A protein surface that mixes carboxylates with exposed hydrophobic side chains poses an awkward chemical problem: a binder must cover the nonpolar groups without stripping the charged ones of water and leaving them unpaired. The site studied here, on a thioredoxin domain-containing protein from a Flavobacteriales bacterium, was such a surface, and the binder was a nanobody.

The target sequence, possibly one domain of the protein, was: MNDRKTHPKLNYINIFLVTLHMGLPIITKIENRKQFQQYLETNPGVFVVKFGAPWCAPCKVIEDKVHDYFDAMPDNVQCANINIDECLDVYGFLKTKKMIKGIPALLAYFQGNEHYIPDEFIDGTKDEDLKHFFTAVLEEAQG

The starting nanobody was: DVQLVESGGGLVQPGGSLRLSCAASESKISKFTLAWYRQGPGEQRELVAVINKKGITDYADSVKGRFTISRDNAKNMVYLLMSNLRPEDTAVYYCNRGKITPWGQGTQVTVSS

Here is the predicted structure of the unmutated complex.
């Protein structure tokens, strides 16, 4: 009979892993600017939005890397991964305001910033830009 | 944490100008979006102007064309140049990093003939 619970180590590891990986669910749809505004107003620390599309070849270049960054974010970072074909109101507005030149694009809004001008933004696929962007997000989330 | 102190307010005639200053003393502001707000008597605080780290700006419609927000990161300062002032611009003006930094005392601007 080998039903001895050695689970104190497993329970500790599971609790530890759960607390490290219990980030917020990734938002995949923002219906309109009113809902976008609501995310800014309820921002738990940092609100991060990636704009892309399934037909966008440069978006595929960074897709896995951005997903890995999103998965590593703490629970006060709300991430969104948005297909522009399903987010015409918000994407169109931000493009008209020149906050987005094209896709892929990443915008970050720090808590308290309820204005459409983001605190951090990048477009393109450069690894150094991605690293700088997510470093700034983490510094704000931890600060 | 960022500590922000507003100054430069005063009494001015309609059509006049003032330059408000916002000094940060504890932390560098270079990485933040900063904004000016104002609150008139019996009114809610309203956003007046915003500037992000790259110098991109936006303004409330009521002040567009008359007010200019700017930043000097080397001096750790944000400014609001107010031109062609009107009595309805009378308010306490506040500088803030979004709405999460404690509000300072503000600086009173009074536009009266």
């Amino acid at each position: 009979m080998n039903d001895r619970k050695t689970h104190p180590k497993l329970n500790y590891i599971n609790i530890f892993l759960v607390t490290l990986h219990m980030g917020l669910p990734i938002i995949t749809k923002i219906e309109n600017r009113k809902q976008f505004q609501q995310y800014l107003e309820t921002n738990p620390g940092v609100f991060v939005v990636k704009f892309g599309a399934p037909w966008c070849a440069p978006c595929k270049v960074i897709e896995d890397k951005v997903h890995d960054y999103f998965d590593a974010m703490p629970d006060n970072v709300q991430c969104a991964n948005i297909n522009i074909d399903e987010c015409l109101d918000v994407y169109g507005f931000l493009k008209t305001k020149k906050m987005i030149k094209g896709i892929p694009a990443l915008l970050a809004y720090f808590q308290g910033n309820e204005h459409y001008i983001p605190d951090e933004f990048i477009d393109g696929t450069k690894d150094e830009d991605l690293k700088h962007f997510f470093t700034a997000v983490l510094e704000e989330a931890q600060g | 944490d960022v500590q922000l102190v507003e100054s430069g307010g005063g009494l001015v005639q309609p059509g006049g100008s003032l330059r408000l200053s916002c000094a940060a003393s504890e932390s560098k502001i270079s990485k933040f979006t900063l904004a000016w707000y104002r609150q008139g008597p019996g009114e809610q605080r309203e956003l007046v102007a915003v500037i992000n780290k790259k110098g991109i700006t936006d303004y409330a419609d009521s002040v567009k064309g008359r007010f200019t927000i700017s930043r000097d990161n080397a001096k750790n300062m944000v400014y609001l140049l107010m031109s062609n002032l009107r009595p309805e611009d009378t308010a306490v003006y506040y500088c803030n990093r979004g709405k999460i930094t404690p509000w300072g005392q503000g600086t009173q601007v009074t536009v009266s003939s």

Residues were numbered sequentially along each chain, not by an antibody scheme. Nothing was measured: the structures were computed, and every effect on binding was at best a plausible estimate from a prediction model.

At the outset, the binder's CDR1 met the target's Asp119, CDR2 lay along the stretch from His115 to Phe121, and CDR3 reached Gln111, Gly112, Glu114 and Glu140. Each new design was made from, and compared with, the best so far, called the working design.

K54I, in CDR2, was predicted to leave the stability of the complex about unchanged. Isoleucine rested against the target's Phe121 as lysine had, suggesting that this contact needed only a stretch of hydrocarbon. The binder's Asp58 lost its hydrogen bond to the target's Tyr116, at no evident cost, and the swap was not kept.

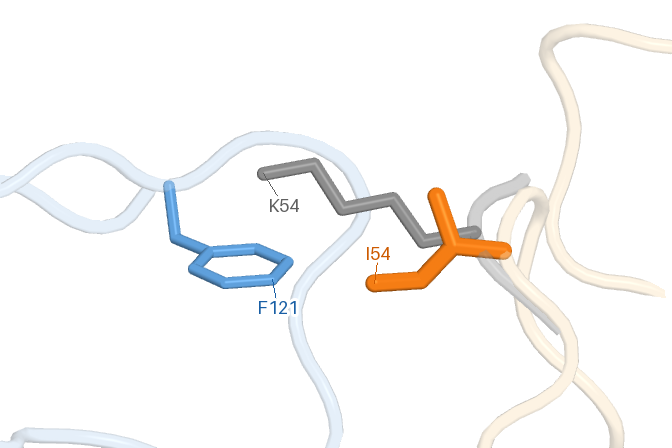
K54I beside the target's Phe121, with the old side chain in gray, the new one in orange and target residues in blue. Here and below, any dashes link polar atoms that lie close in one sampled model; the text goes by what most predictions agree on, which may be fewer bonds.

K99P, in CDR3, was expected to hurt binding severely. Lys99 had formed a salt bridge with the target's Glu114 and a backbone-to-backbone hydrogen bond with Gly112, whereas the variant could not be placed reliably on the target. Proline lacks both a charge and an amide hydrogen, and it restricts the backbone, so any of these differences may have been responsible.

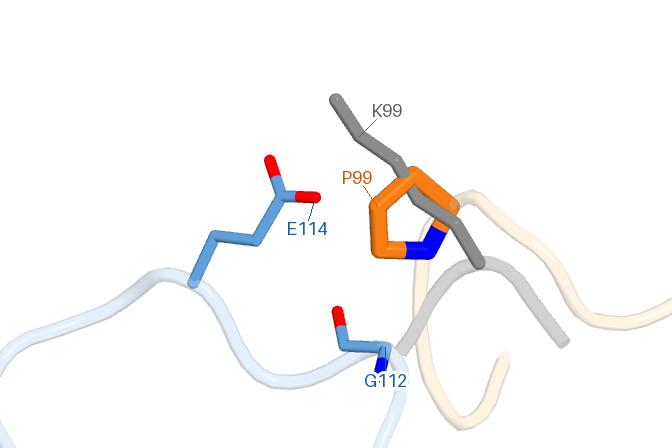
K99P, laid onto the working design's pose, with the target's Gly112 and Glu114.

Together, T33V in CDR1 and N52S in CDR2 made little predicted difference and were set aside. Valine kept the backbone hydrogen bond to the target's Asp119 but replaced threonine's side-chain bond with simple packing. Serine only grazed Ile117 and lacked asparagine's hydrogen bond to the Pro118 backbone, while the binder's Lys53 and Ile56 also lost packing. A gain from one swap could have masked a loss from the other.

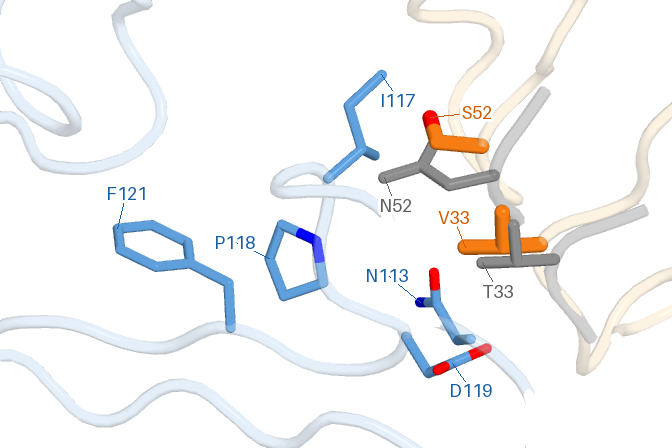
T33V and N52S with the target's Asn113, Ile117, Pro118, Asp119 and Phe121.

The design combining N52K with G98Q, in CDR3, was predicted to destabilize the complex greatly. Asn52 had fitted against the target's Ile117 and Pro118, and Gly98 had just brushed Gly112. Both replacements were larger and may have crowded the interface, but no dependable binding arrangement emerged, and the blame could not be divided.

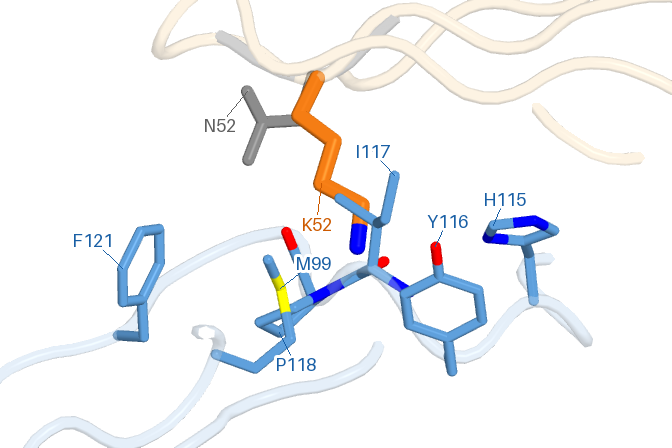
N52K, laid onto the working design's pose, with the target's Met99, His115 to Pro118, and Phe121.

On its own, G98R was expected to hurt. Glycine's faint contact with the target's Gly112 gave way to an uncertain placement of the whole binder. Although the site was acidic, a positive charge here brought no benefit, perhaps because the loop had little room for a side chain.

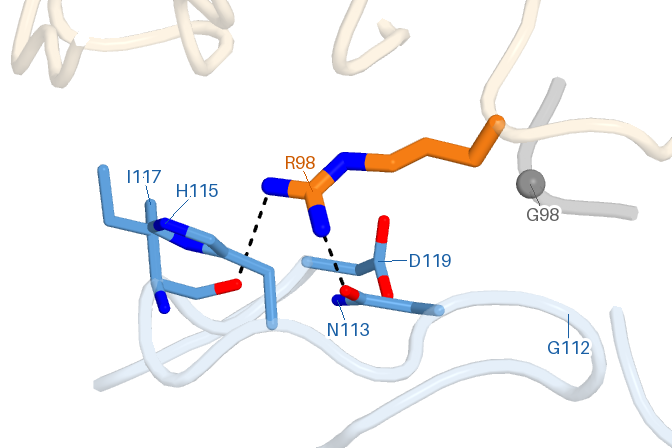
G98R with the target's Gly112, Asn113, His115, Ile117 and Asp119.

F32Y, in CDR1, was predicted to stabilize the complex and gave the new working design. Phenylalanine had made only glancing contact with the target's Phe110, Asp119 and Glu140. Tyrosine settled against Phe110 and hydrogen-bonded to Glu140. The added hydroxyl probably suited this boundary between an aromatic residue and a carboxylate, anchoring a ring that had been loosely held.

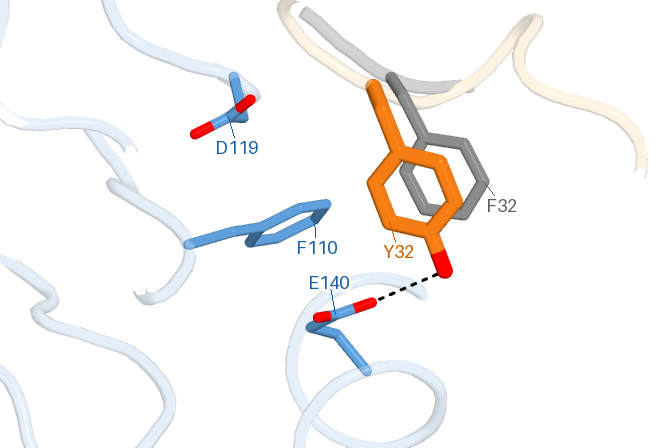
F32Y with the target's Phe110, Asp119 and Glu140.

Binding was expected to suffer from I56N, in CDR2. Isoleucine had covered a hydrophobic patch formed by the target's Met99, Ile117 and Phe121, of which asparagine retained only Met99. The binder's Asn52 also lost its hydrogen bond to Pro118. A polar amide was presumably a poor match for this nonpolar surface.

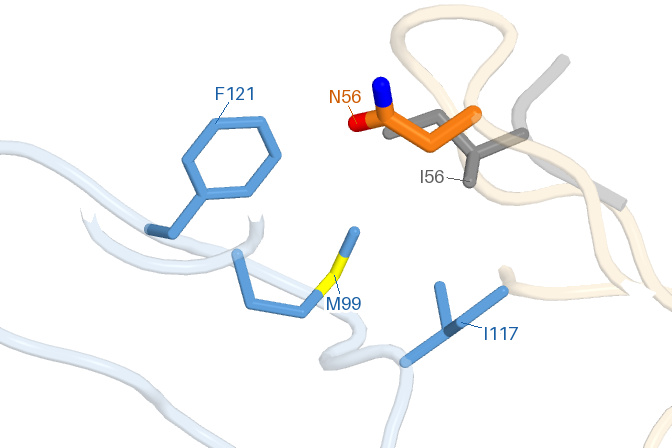
I56N with the target's Met99, Ile117 and Phe121.

A large destabilization was predicted for T57K and D58T, made together in CDR2. Position 57 barely reached the target's Ile117 with either side chain. Asp58 had hydrogen-bonded to His115 and lain against both it and Tyr116, whereas threonine touched Tyr116 and Ile117 without that bond. A new salt bridge between the binder's Lys31 and the target's Glu140 did not compensate. Losing the His115 contact was the likelier cause, though the swaps were not separated.

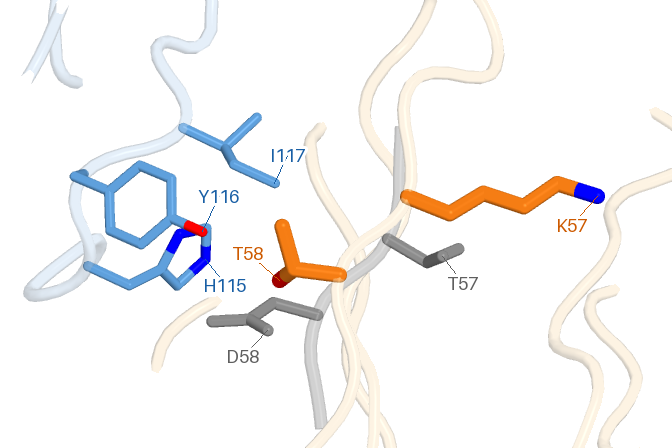
T57K and D58T with the target's His115, Tyr116 and Ile117.

D58Y alone was also expected to hurt badly. The aspartate's contacts with the target's His115 and Tyr116 were replaced by no trustworthy model of the complex. Together with the threonine result, this suggested that the position favored a compact carboxylate, for which neither a small nor a bulky hydroxyl-bearing residue could substitute.

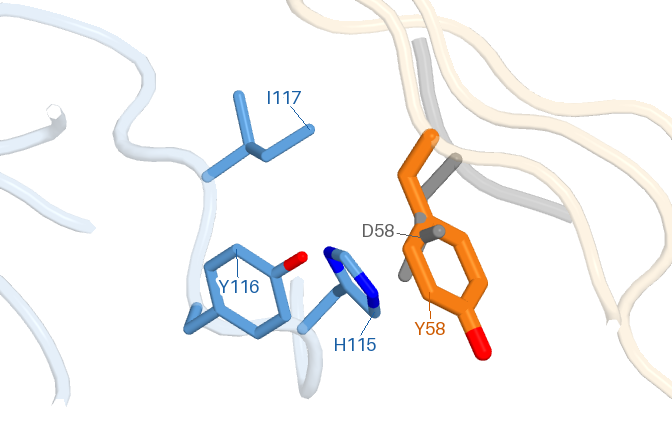
D58Y with the target's His115, Tyr116 and Ile117.

With I56M, predicted stability stayed about level. Methionine covered the target's Met99, Ile117 and Phe121 just as isoleucine had. Set beside the asparagine result, this implied that the patch required hydrophobic bulk more than a particular shape. The working design kept isoleucine.

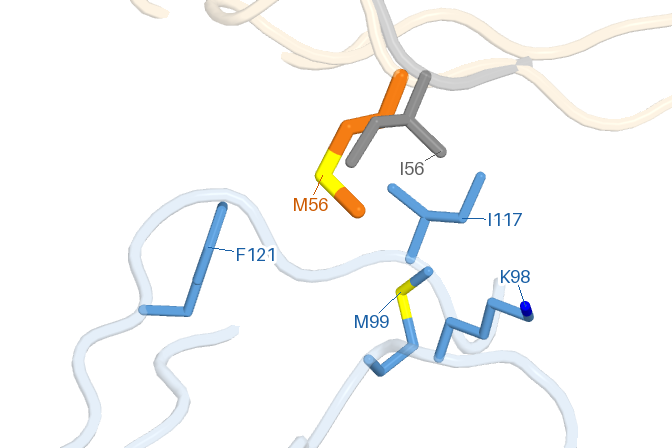
I56M with the target's Lys98, Met99, Ile117 and Phe121.

The CDR1 pair T33V and L34M was expected to help, and both were carried forward. Thr33 had touched the target's Asn113 and hydrogen-bonded to Asp119 through side chain and backbone. Valine kept the backbone bond and nestled against Asn113, Ile117 and Asp119, while neither residue at position 34 made steady contact with the target. Elsewhere, the binder's Lys31 gained a salt bridge to Glu140, but Asn52 lost its bond to Pro118 and Ile56 left Ile117. Better nonpolar packing by valine or an internal adjustment by methionine could have contributed, and neither was tested alone.

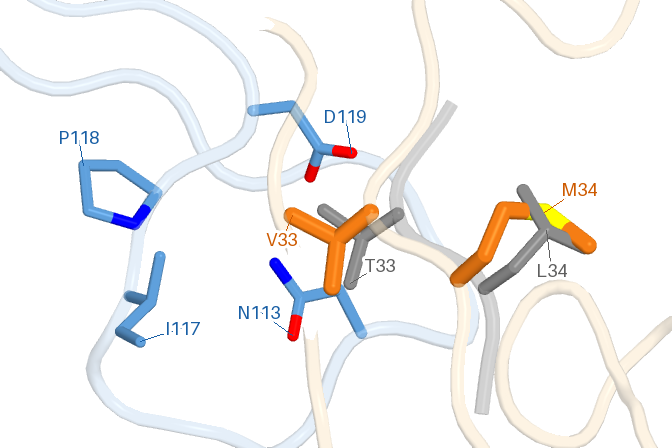
T33V and L34M with the target's Asn113, Ile117, Pro118 and Asp119.

N52V was predicted to destabilize the complex sharply. Asparagine had been resting on the target's Ile117, and with valine the binder found no well-defined position. The Pro118 hydrogen bond was already absent, so its loss could not explain the result. Since serine had been tolerated in one pair and lysine had not in another, this position may have favored a small polar residue over a branched nonpolar or long charged one.

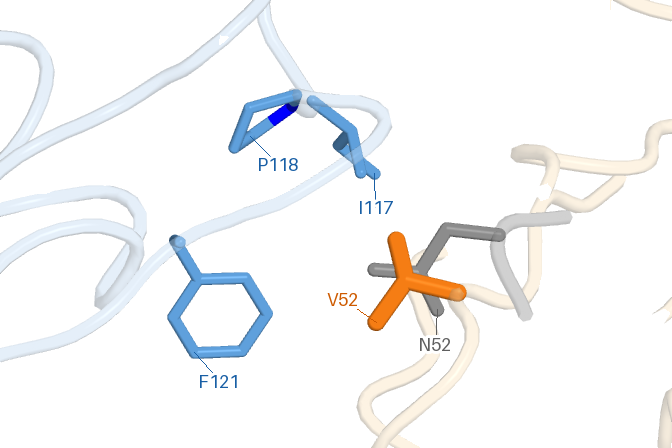
N52V with the target's Ile117, Pro118 and Phe121.

The CDR3 charge reversal R97D was expected to hurt a great deal. Arginine had formed a salt bridge with the target's Glu140, while aspartate made no lasting contact. The binder's Lys99 switched to Glu140, abandoning Glu114 and the backbone bond with Gly112. A negative charge near this acidic surface apparently disturbed the loop well beyond the swapped residue.

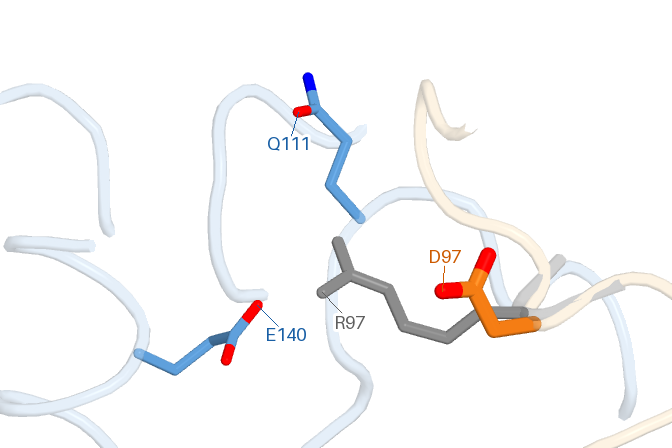
R97D with the target's Gln111 and Glu140.

For G98S, the prediction was a less stable complex. Serine touched the target's Gly112 more fully than glycine had, and the binder's Ile56 regained Ile117, but Lys99 lost its backbone hydrogen bond to Gly112. Since a small side chain fared poorly here, as a large one had, the loop may have depended on glycine's close approach or backbone freedom.

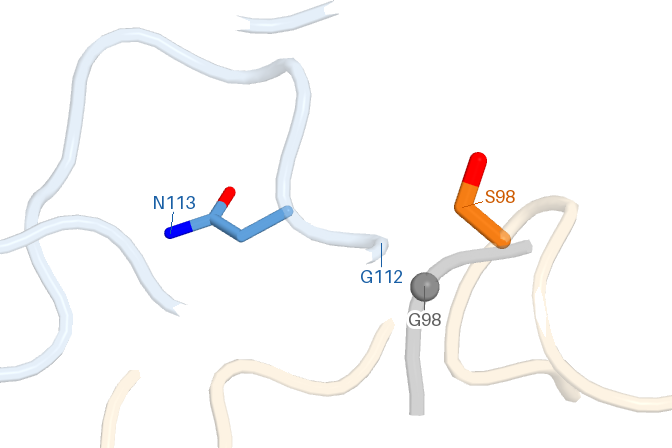
G98S with the target's Gly112 and Asn113.

K54Y was predicted to stabilize the complex and was adopted. Lysine had contacted only the target's Phe121, whereas tyrosine lay against both Phe121 and Glu120 and hydrogen-bonded to the latter. The binder's Asn52 recovered its bond to Pro118, and Ile56 its contact with Ile117. Because isoleucine had earlier brought no gain, the advantage probably came from combining a broad ring with a hydrogen-bond donor.

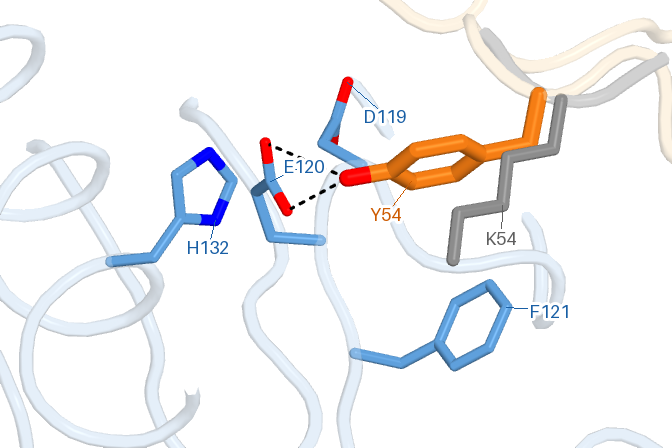
K54Y with the target's Asp119, Glu120, Phe121 and His132.

This design was the best overall. It carried F32Y, T33V, L34M and K54Y, had a confidently modelled interface, and was predicted to form a far more stable complex than the starting nanobody.

Its sequence was: DVQLVESGGGLVQPGGSLRLSCAASESKISKYVMAWYRQGPGEQRELVAVINKYGITDYADSVKGRFTISRDNAKNMVYLLMSNLRPEDTAVYYCNRGKITPWGQGTQVTVSS

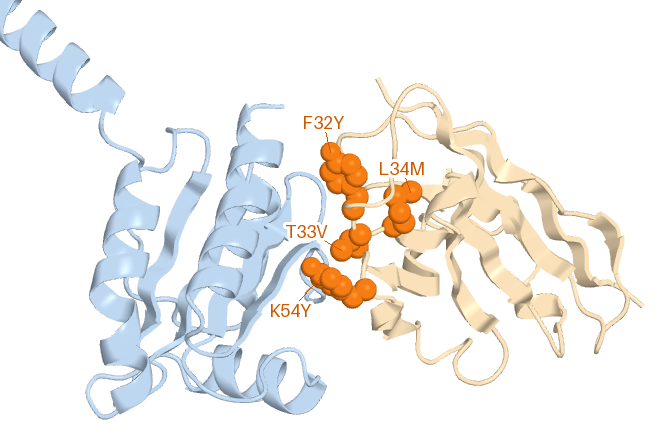
The whole final complex, with the target in pale blue, the binder in pale orange and side chains differing from the start as orange spheres.

Overall, the predictions favored tyrosine where the target placed an aromatic ring beside a carboxylate: binder position 32 against Phe110 and Glu140, and position 54 against Phe121 and Glu120. They favored isoleucine or methionine at 56 over the target's Met99, Ile117 and Phe121, a small polar residue at 52, and aspartate at 58 beside His115 and Tyr116. Valine at 33, with methionine at 34, preserved the backbone bond to Asp119. Lysines at binder positions 31, 53 and 99 paired with the target's Glu140, Glu120 and Glu114, respectively, and arginine was preferred to aspartate at 97, although its salt bridge was not evident in the final model. The changes to avoid were a polar residue at 56, a branched nonpolar or long one at 52, loss of the carboxylate at 58, and anything likely to disturb CDR3 beside the target's Gly112: an acid at 97, a side chain at 98 or proline at 99.